Interviewer: The target is a DUF3347 domain-containing protein from Acidobacteriota.

Target sequence: MTSFRFTTIVAAFVLSAMSLPAAQEGTTAAQAFEHYEAVRTALAGDTLKEVDTHAKALTPLAEELAGPAARKAGEQLASAKDIEAARLQFGTLSEALVPKFMEADLPGVKGFMCEMKKKPWVQQGEKVENPYYGKSMATCGTPMKAAK

Starting minibinder: MKEYYAKMVLQVGEKIYIHPIKTFDKERFLKLLREVLDFVEEKREEYGPLAELREFIVEEKEVQ

Backbone model:
Amino acid sequence: MTSFRFTTIVAAFVLSAMSLPAAQEGTTAAQAFEHYEAVRTALAGDTLKEVDTHAKALTPLAEELAGPAARKAGEQLASAKDIEAARLQFGTLSEALVPKFMEADLPGVKGFMCEMKKKPWVQQGEKVENPYYGKSMATCGTPMKAAK
Amino acid sequence: MKEYYAKMVLQVGEKIYIHPIKTFDKERFLKLLREVLDFVEEKREEYGPLAELREFIVEEKEVQ
């Protein structure tokens, strides 16, 4: 008797808690993550290929999510002349954006900390591919807990 | 040509740090090796005896 009543009430409350404000920020965060993940993947693969293109697309979204400091880091990432400069700006950008990506709770997106660089990142999936060190130290990363 | 490899495992209480290095570039290998050693020294300065170096391997491997 008592068990079926509690099940119904719990399901209704859970659906209500996932409503409009989280979905709106999640849409901007999802768009930003697409470009962020492309940059992260390039840096983890030791290349600047298309980093400038994705960083330019990311920059206005980063400002919307995390303000003008994130915009400036995105602009500096887009104009970086070598991979170490790009990784530095990616780290600054990640400090601003990672909390926003974690709050958005995007499907399959996992957070990590590079303990040697003391910089966070997020990526799709659990296979650690560190963007700060690339292939030479690809598996360096400590999982971060979800924001909630 | 040679592939350079290192692996450092440092335990600080319940936290375990694992920093593997793998590259064909000798100068990059030496630079990263120094950064890993600096990380170990930083943790030993911060945590003293609690920072326990569990493993430190350095290898060179000929590949065709």

Designer: All structures and binding effects discussed here come from computation, with nothing measured.

Interviewer: Do Y17F, E35N and F39M together give the binder better affinity than the starting design has?

Designer: No, predicted affinity is far poorer. Originally, Y17 on the binder's second strand rests against target E115. On its first helix, E35 hydrogen-bonds to target Y133, and F39 lies against E115 and M116. The variant has no reliable placement, and no edit can be singled out. The start remains the baseline.

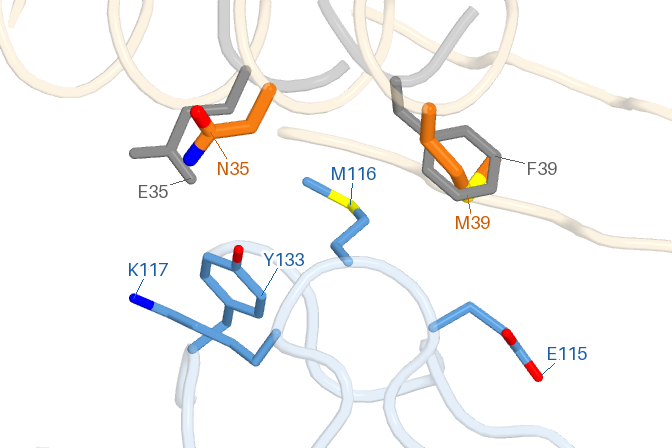
E35N and F39M near target E115, M116 and Y133, with old side chains gray, new ones orange and target residues blue. Here and below, any dashes link polar atoms that lie close in one sampled model; the text counts only contacts that most of the models share.

Interviewer: Are K22T, T23R and R28Y likely to make the binder stickier?

Designer: No, it is predicted to be less sticky. In the baseline, strand residue K22 makes a backbone hydrogen bond with target S136, which T23 only grazes. Helix residue R28 hydrogen-bonds to S136 and the backbone of target Y133. Disturbing this cluster may be costly, but the variant's position is too uncertain to tell.

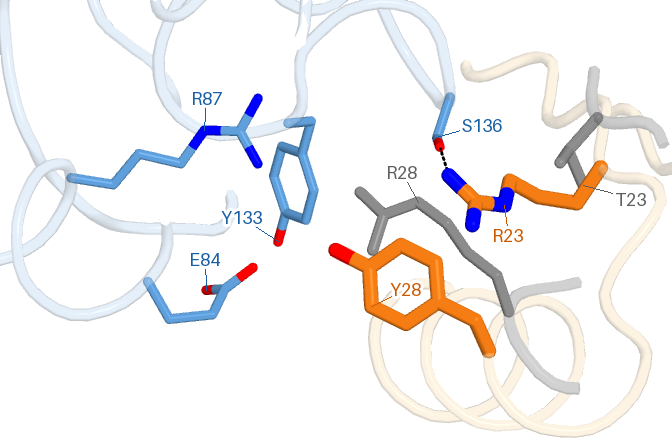
R28Y and T23R with target R87, Y133 and S136.

Interviewer: Does the I21V, E35Q and F39N variant improve binding?

Designer: No, the prediction is a large regression, without a dependable bound structure. Strand residue I21 normally sits against target M137. Valine shortens it, glutamine removes the charge at 35, and asparagine replaces the ring at 39 with a small polar group. Any could contribute.

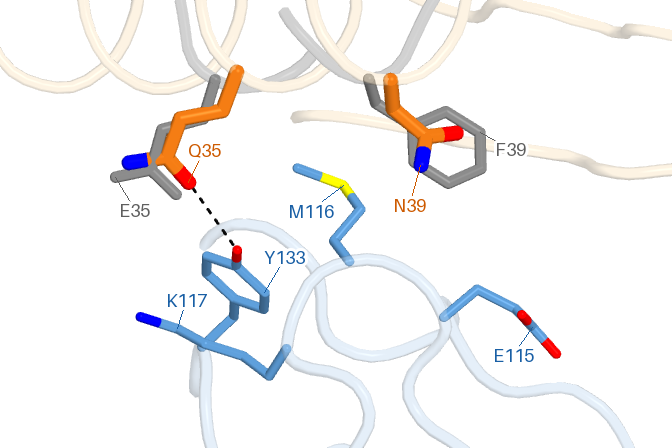
E35Q and F39N with target E115, M116 and Y133.

Interviewer: Do K15S and K22T give better affinity than the baseline has?

Designer: No, computed affinity is about equal, so neither is kept. On the second strand, S15 loses the lysine's salt bridge to target E115, while T22 preserves the backbone bond to S136. Binder V36 also gains contact with target M137. The salt bridge looks dispensable, though compensation is possible.

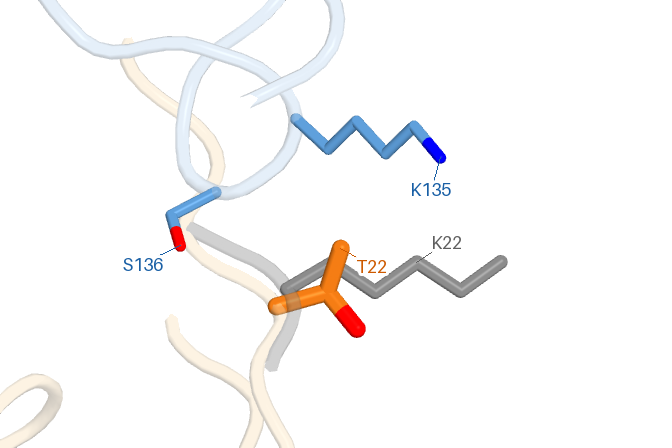
K22T beside target K135 and S136.

Interviewer: Would P20M with L32F make it stickier?

Designer: No, it is expected to be far less sticky. Strand residue P20 only skims target S136, M137 and T139, while helix residue L32 nestles against Y133 and M137. A phenyl ring might crowd that space, or losing proline might alter the strand. No convincing complex emerges to distinguish these.

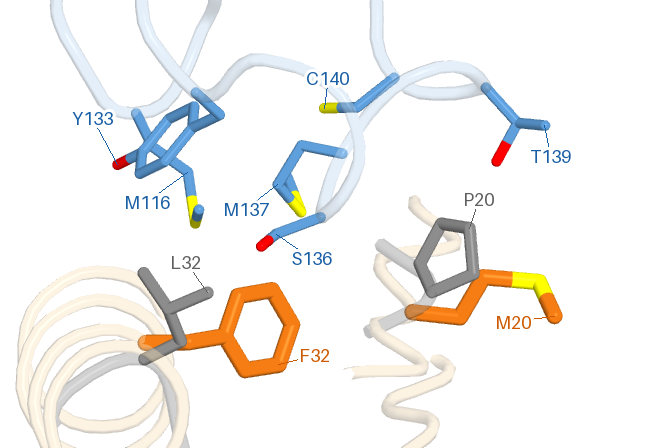
L32F and P20M with target Y133, M137, T139 and C140.

Interviewer: Is I21V alone an improvement?

Designer: Predicted binding is neither better nor worse, and the baseline keeps isoleucine. Valine, also branched and nonpolar, still meets target M137. That points to E35Q, F39N or both in the earlier loss involving I21V.

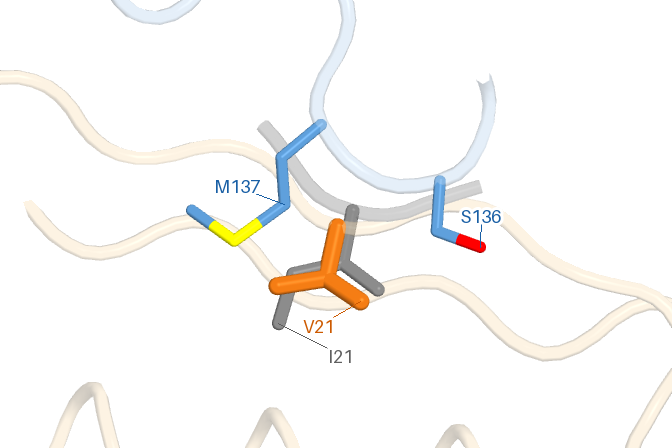
I21V beside target S136 and M137.

Interviewer: Does R28E give better affinity?

Designer: No, modelled affinity is about equal, so it is not adopted. Glutamate removes a positive charge near target R87 and still hydrogen-bonds to S136, but loses arginine's bond to the Y133 backbone and its snug fit against S136. These effects may cancel.

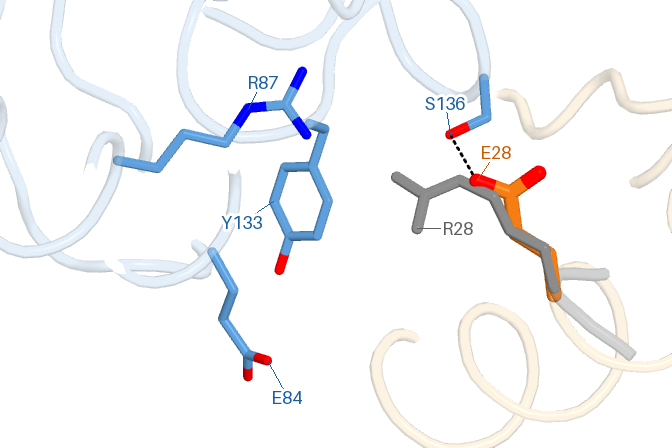
R28E with target R87, Y133 and S136.

Interviewer: Are H19L and R28N likely to make it stickier?

Designer: Yes, it is predicted to be stickier, and this becomes the baseline. On the second strand, H19 touches target M116, M137 and C140, whereas L19 keeps only M116. N28 retains the S136 hydrogen bond, drops the Y133 bond and no longer puts positive charge near R87. Leucine may suit the greasy methionine, but the contacts do not clearly explain the gain, and neither edit is isolated.

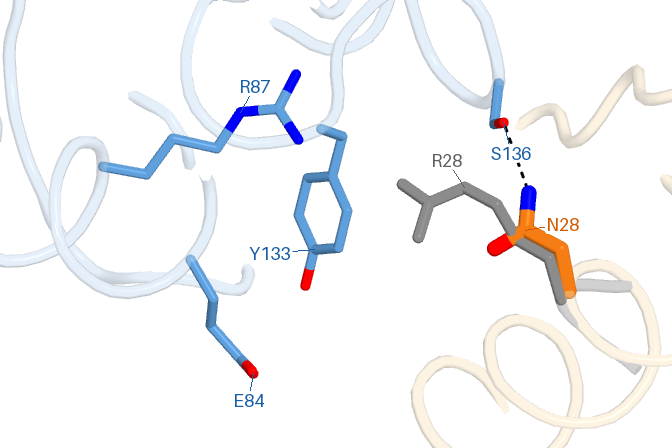
R28N with target R87, Y133 and S136.

Interviewer: Does L19R improve on that?

Designer: No, it is a large predicted regression, with no credible docking. Leucine lies against target M116, and arginine probably brings a long, charged side chain into surroundings too nonpolar for it.

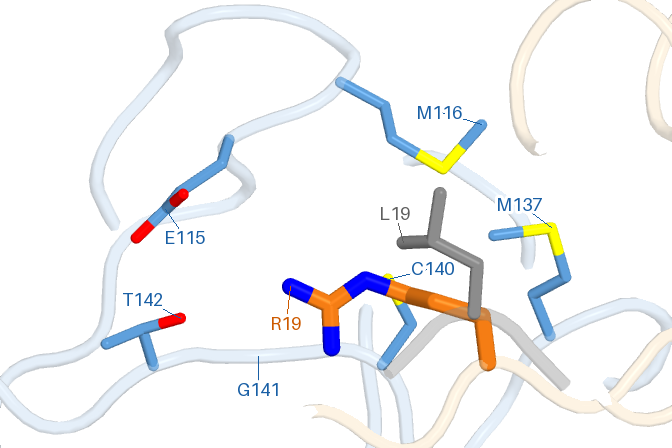
L19R with target E115, M116, M137 and C140.

Interviewer: Does E35W give better affinity?

Designer: No, computed affinity is far poorer, and the binder's placement becomes uncertain. Tryptophan replaces the glutamate that hydrogen-bonds to target Y133. Losing that bond, adding a bulky ring on the helix face, or both could be responsible.

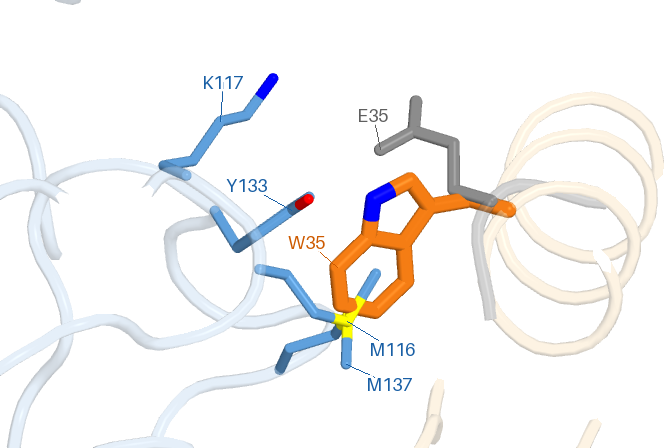
E35W, laid onto the earlier design's pose, with target M116, Y133 and M137.

Interviewer: Would I21E make the binder stickier?

Designer: No, it is expected to be much less sticky, with no well-defined complex. Isoleucine covers target M137. A carboxylate there would likely give up water without finding a polar partner.

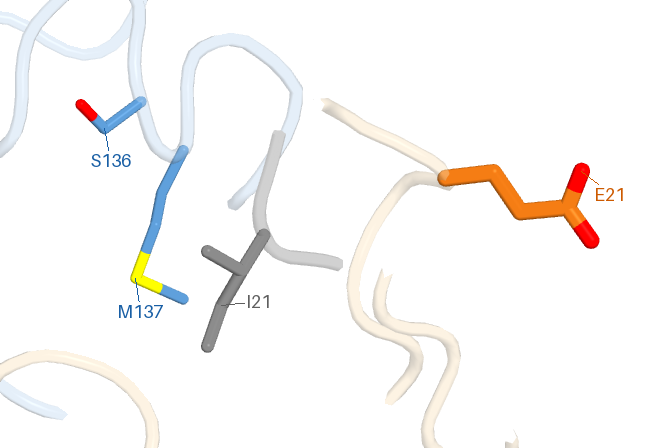
I21E, laid onto the earlier design's pose, beside target S136 and M137.

Interviewer: Does the Y17F, L50K and I57V variant improve binding?

Designer: Yes, it is a predicted improvement, and all three enter the baseline. F17 rests against target E115 as tyrosine does, just without the hydroxyl. Binder positions 50, in a loop, and 57, on the third strand, have no lasting target contact before or after. The contacts leave the gain unexplained. Still, tolerance of F17 here casts suspicion on E35N and F39M in the first variant.

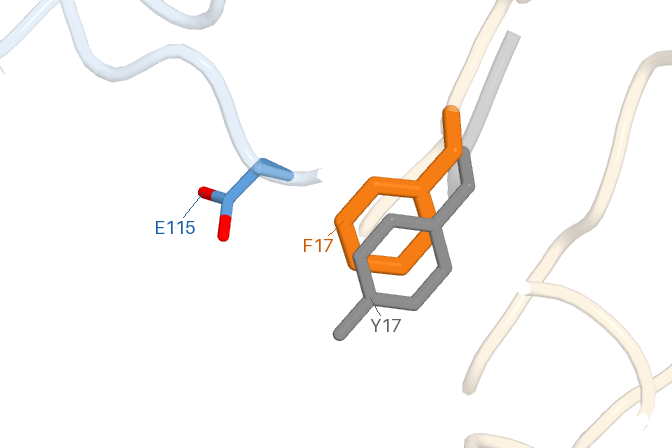
Y17F beside target E115.

Interviewer: Does I21D give better affinity?

Designer: No, predicted affinity is far poorer, and the binder finds no settled position. Aspartate, like glutamate, puts charge where isoleucine meets target M137. Since valine is tolerated, nonpolar character seems to matter more than exact length.

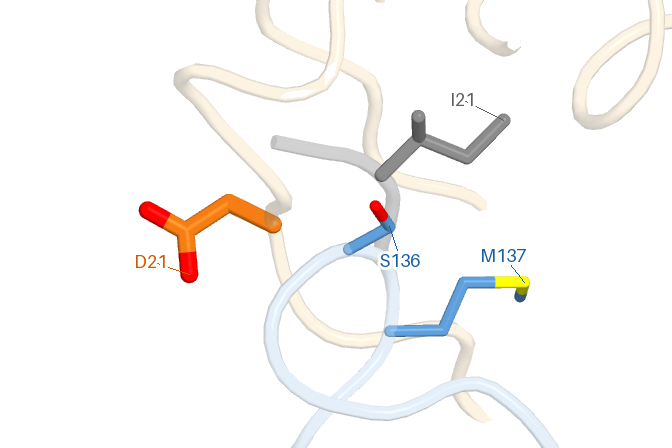
I21D, laid onto the earlier design's pose, beside target S136 and M137.

Interviewer: Are P20L and E35M likely to make it stickier?

Designer: No, the model has it far less sticky. In this baseline P20 rests on target C140, whereas L20 only brushes that loop. M35 trades the Y133 hydrogen bond for nonpolar contact with target M116 and Y133, and binder L19 gains M137 and C140. The added contact apparently cannot offset what is lost, though either edit may be responsible.

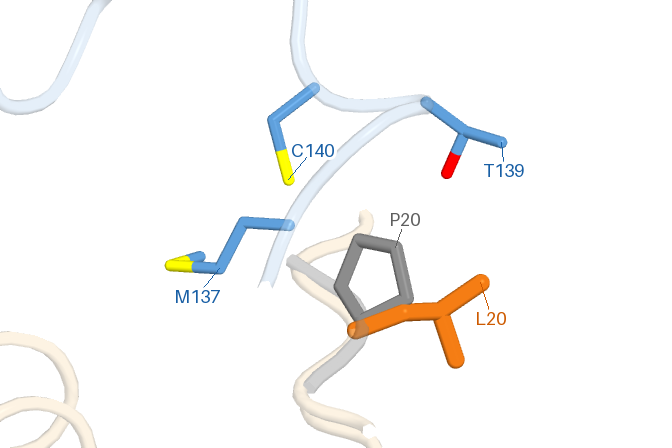
P20L with target M137, T139 and C140.

Interviewer: Is L19K with E42P an improvement?

Designer: No, it is a large computed regression, lacking a trustworthy bound structure. Lysine puts charge where L19 meets target M116, echoing arginine. Proline removes the salt bridge from binder E42 to target K118 and may distort the helix. Both are plausible causes.

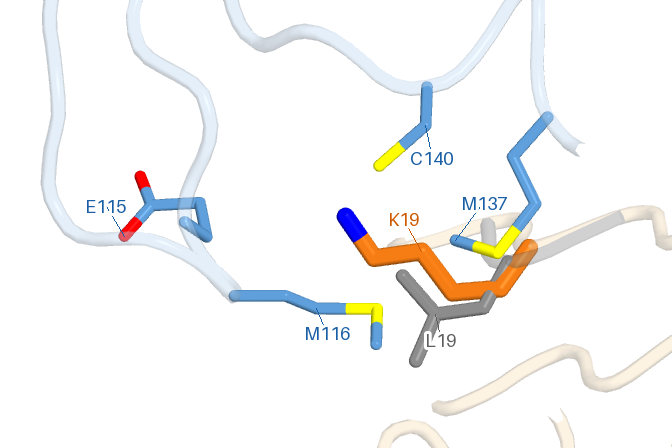
L19K with target E115, M116, M137 and C140.

Interviewer: Do L19A, I21M and F39V give better affinity?

Designer: No, expected affinity is far poorer, with no reliable placement. The baseline residues cover target M116, M137 and E115. Alanine and valine are smaller than what they replace, and methionine is more flexible. All are nonpolar, so size and shape probably matter too, though individual effects are unknown.

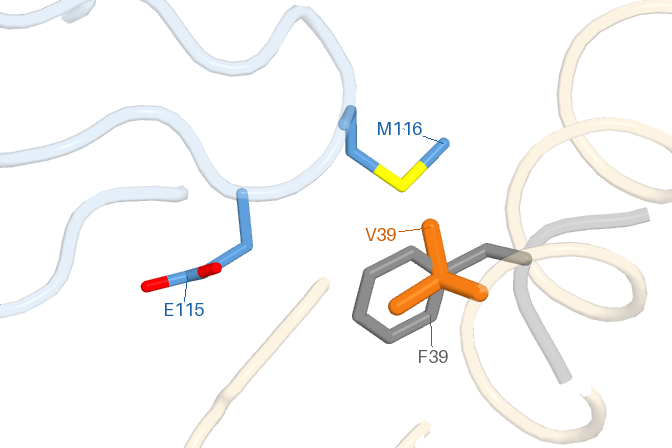
F39V beside target E115 and M116.

Interviewer: Would K22L make it stickier?

Designer: No, it is predicted to be about unchanged, so lysine stays. Leucine keeps the hydrogen bond to target S136, as threonine does. That bond joins the backbones, which probably explains why such different side chains serve.

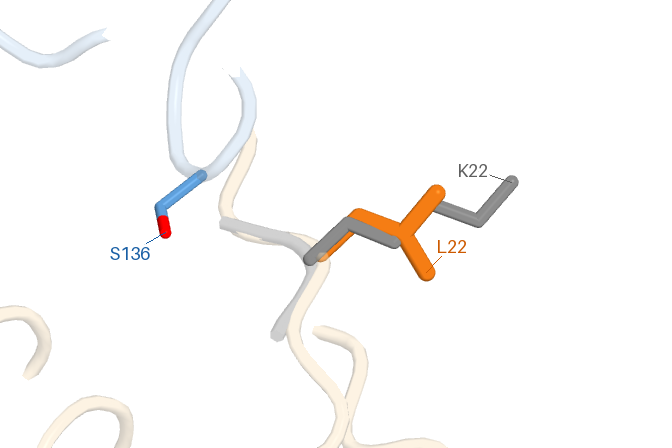
K22L beside target S136.

Interviewer: Does the L32I, E35F and E42H variant improve binding?

Designer: No, the prediction is a large regression, and the binding arrangement is unresolved. Along the helix, isoleucine reshapes the residue touching target Y133 and M137, phenylalanine cannot make glutamate's hydrogen bond to Y133, and histidine lacks the negative charge that pairs with K118. Their effects cannot be separated.

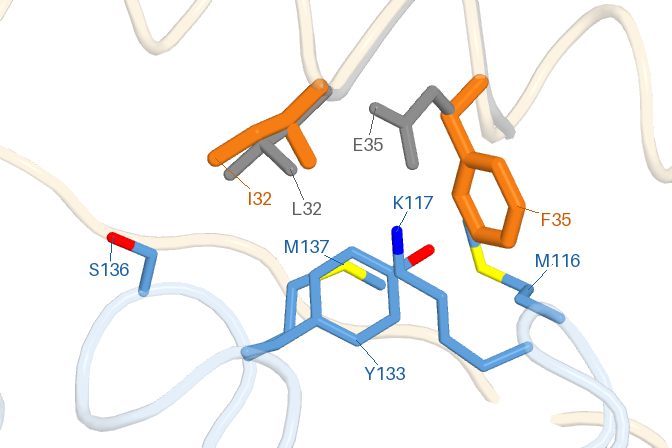
E35F and L32I, laid onto the earlier design's pose, with target M116, Y133 and M137.

Interviewer: Does P20E give better affinity?

Designer: Yes, predicted affinity is better, and the edit is kept. Glutamate exchanges proline's contact with target C140 for a hydrogen bond to T139, while binder L19 picks up C140. The gain plausibly comes from adding a polar partner while keeping the cysteine covered.

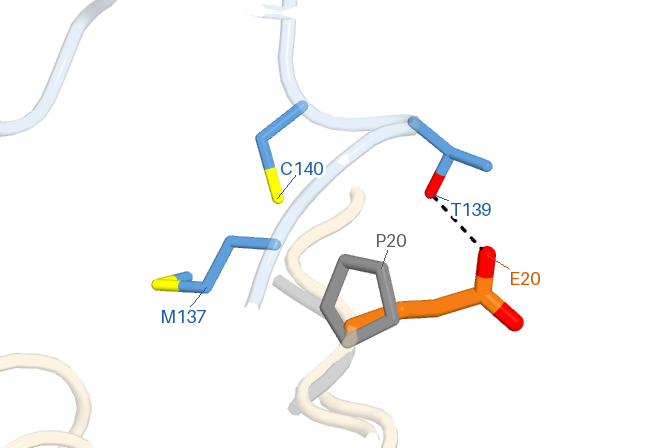
P20E with target M137, T139 and C140.

Interviewer: Which design is best overall?

Designer: The one carrying Y17F, H19L, P20E, R28N, L50K and I57V. It is predicted to bind far better than the start, with a confidently modelled interface.

Final sequence: MKEYYAKMVLQVGEKIFILEIKTFDKENFLKLLREVLDFVEEKREEYGPKAELREFVVEEKEVQ

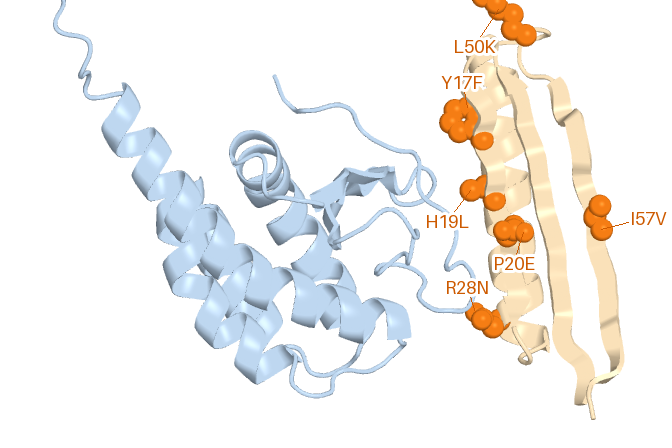
The whole final complex, with the target pale blue, the binder pale orange and side chains that differ from the start as orange spheres.

Interviewer: What does this target want from a binder?

Designer: The predictions favor a nonpolar core over the target's loop residues M116, M137, C140 and Y133. The binder's second strand supplies leucine at 19 and isoleucine or valine at 21, and its first helix supplies L32, V36 and F39. Rings at 17 and 39 rest against target E115.

Around that core, they favor polar partners: binder E20 for target T139, E35 for Y133, E42 for K118, and a hydrogen-bonding residue such as N28 for S136. Position 22 contributes through its backbone and accepts varied side chains.

They disfavor charge at 19 or 21, even though glutamate suits position 20 between them. Every variant replacing E35 also fares far worse, although only tryptophan is tested alone. The evidence for L32, F39 and E42 comes from combined edits, and V36 is never varied, so the predictions favor keeping these without showing that each is essential.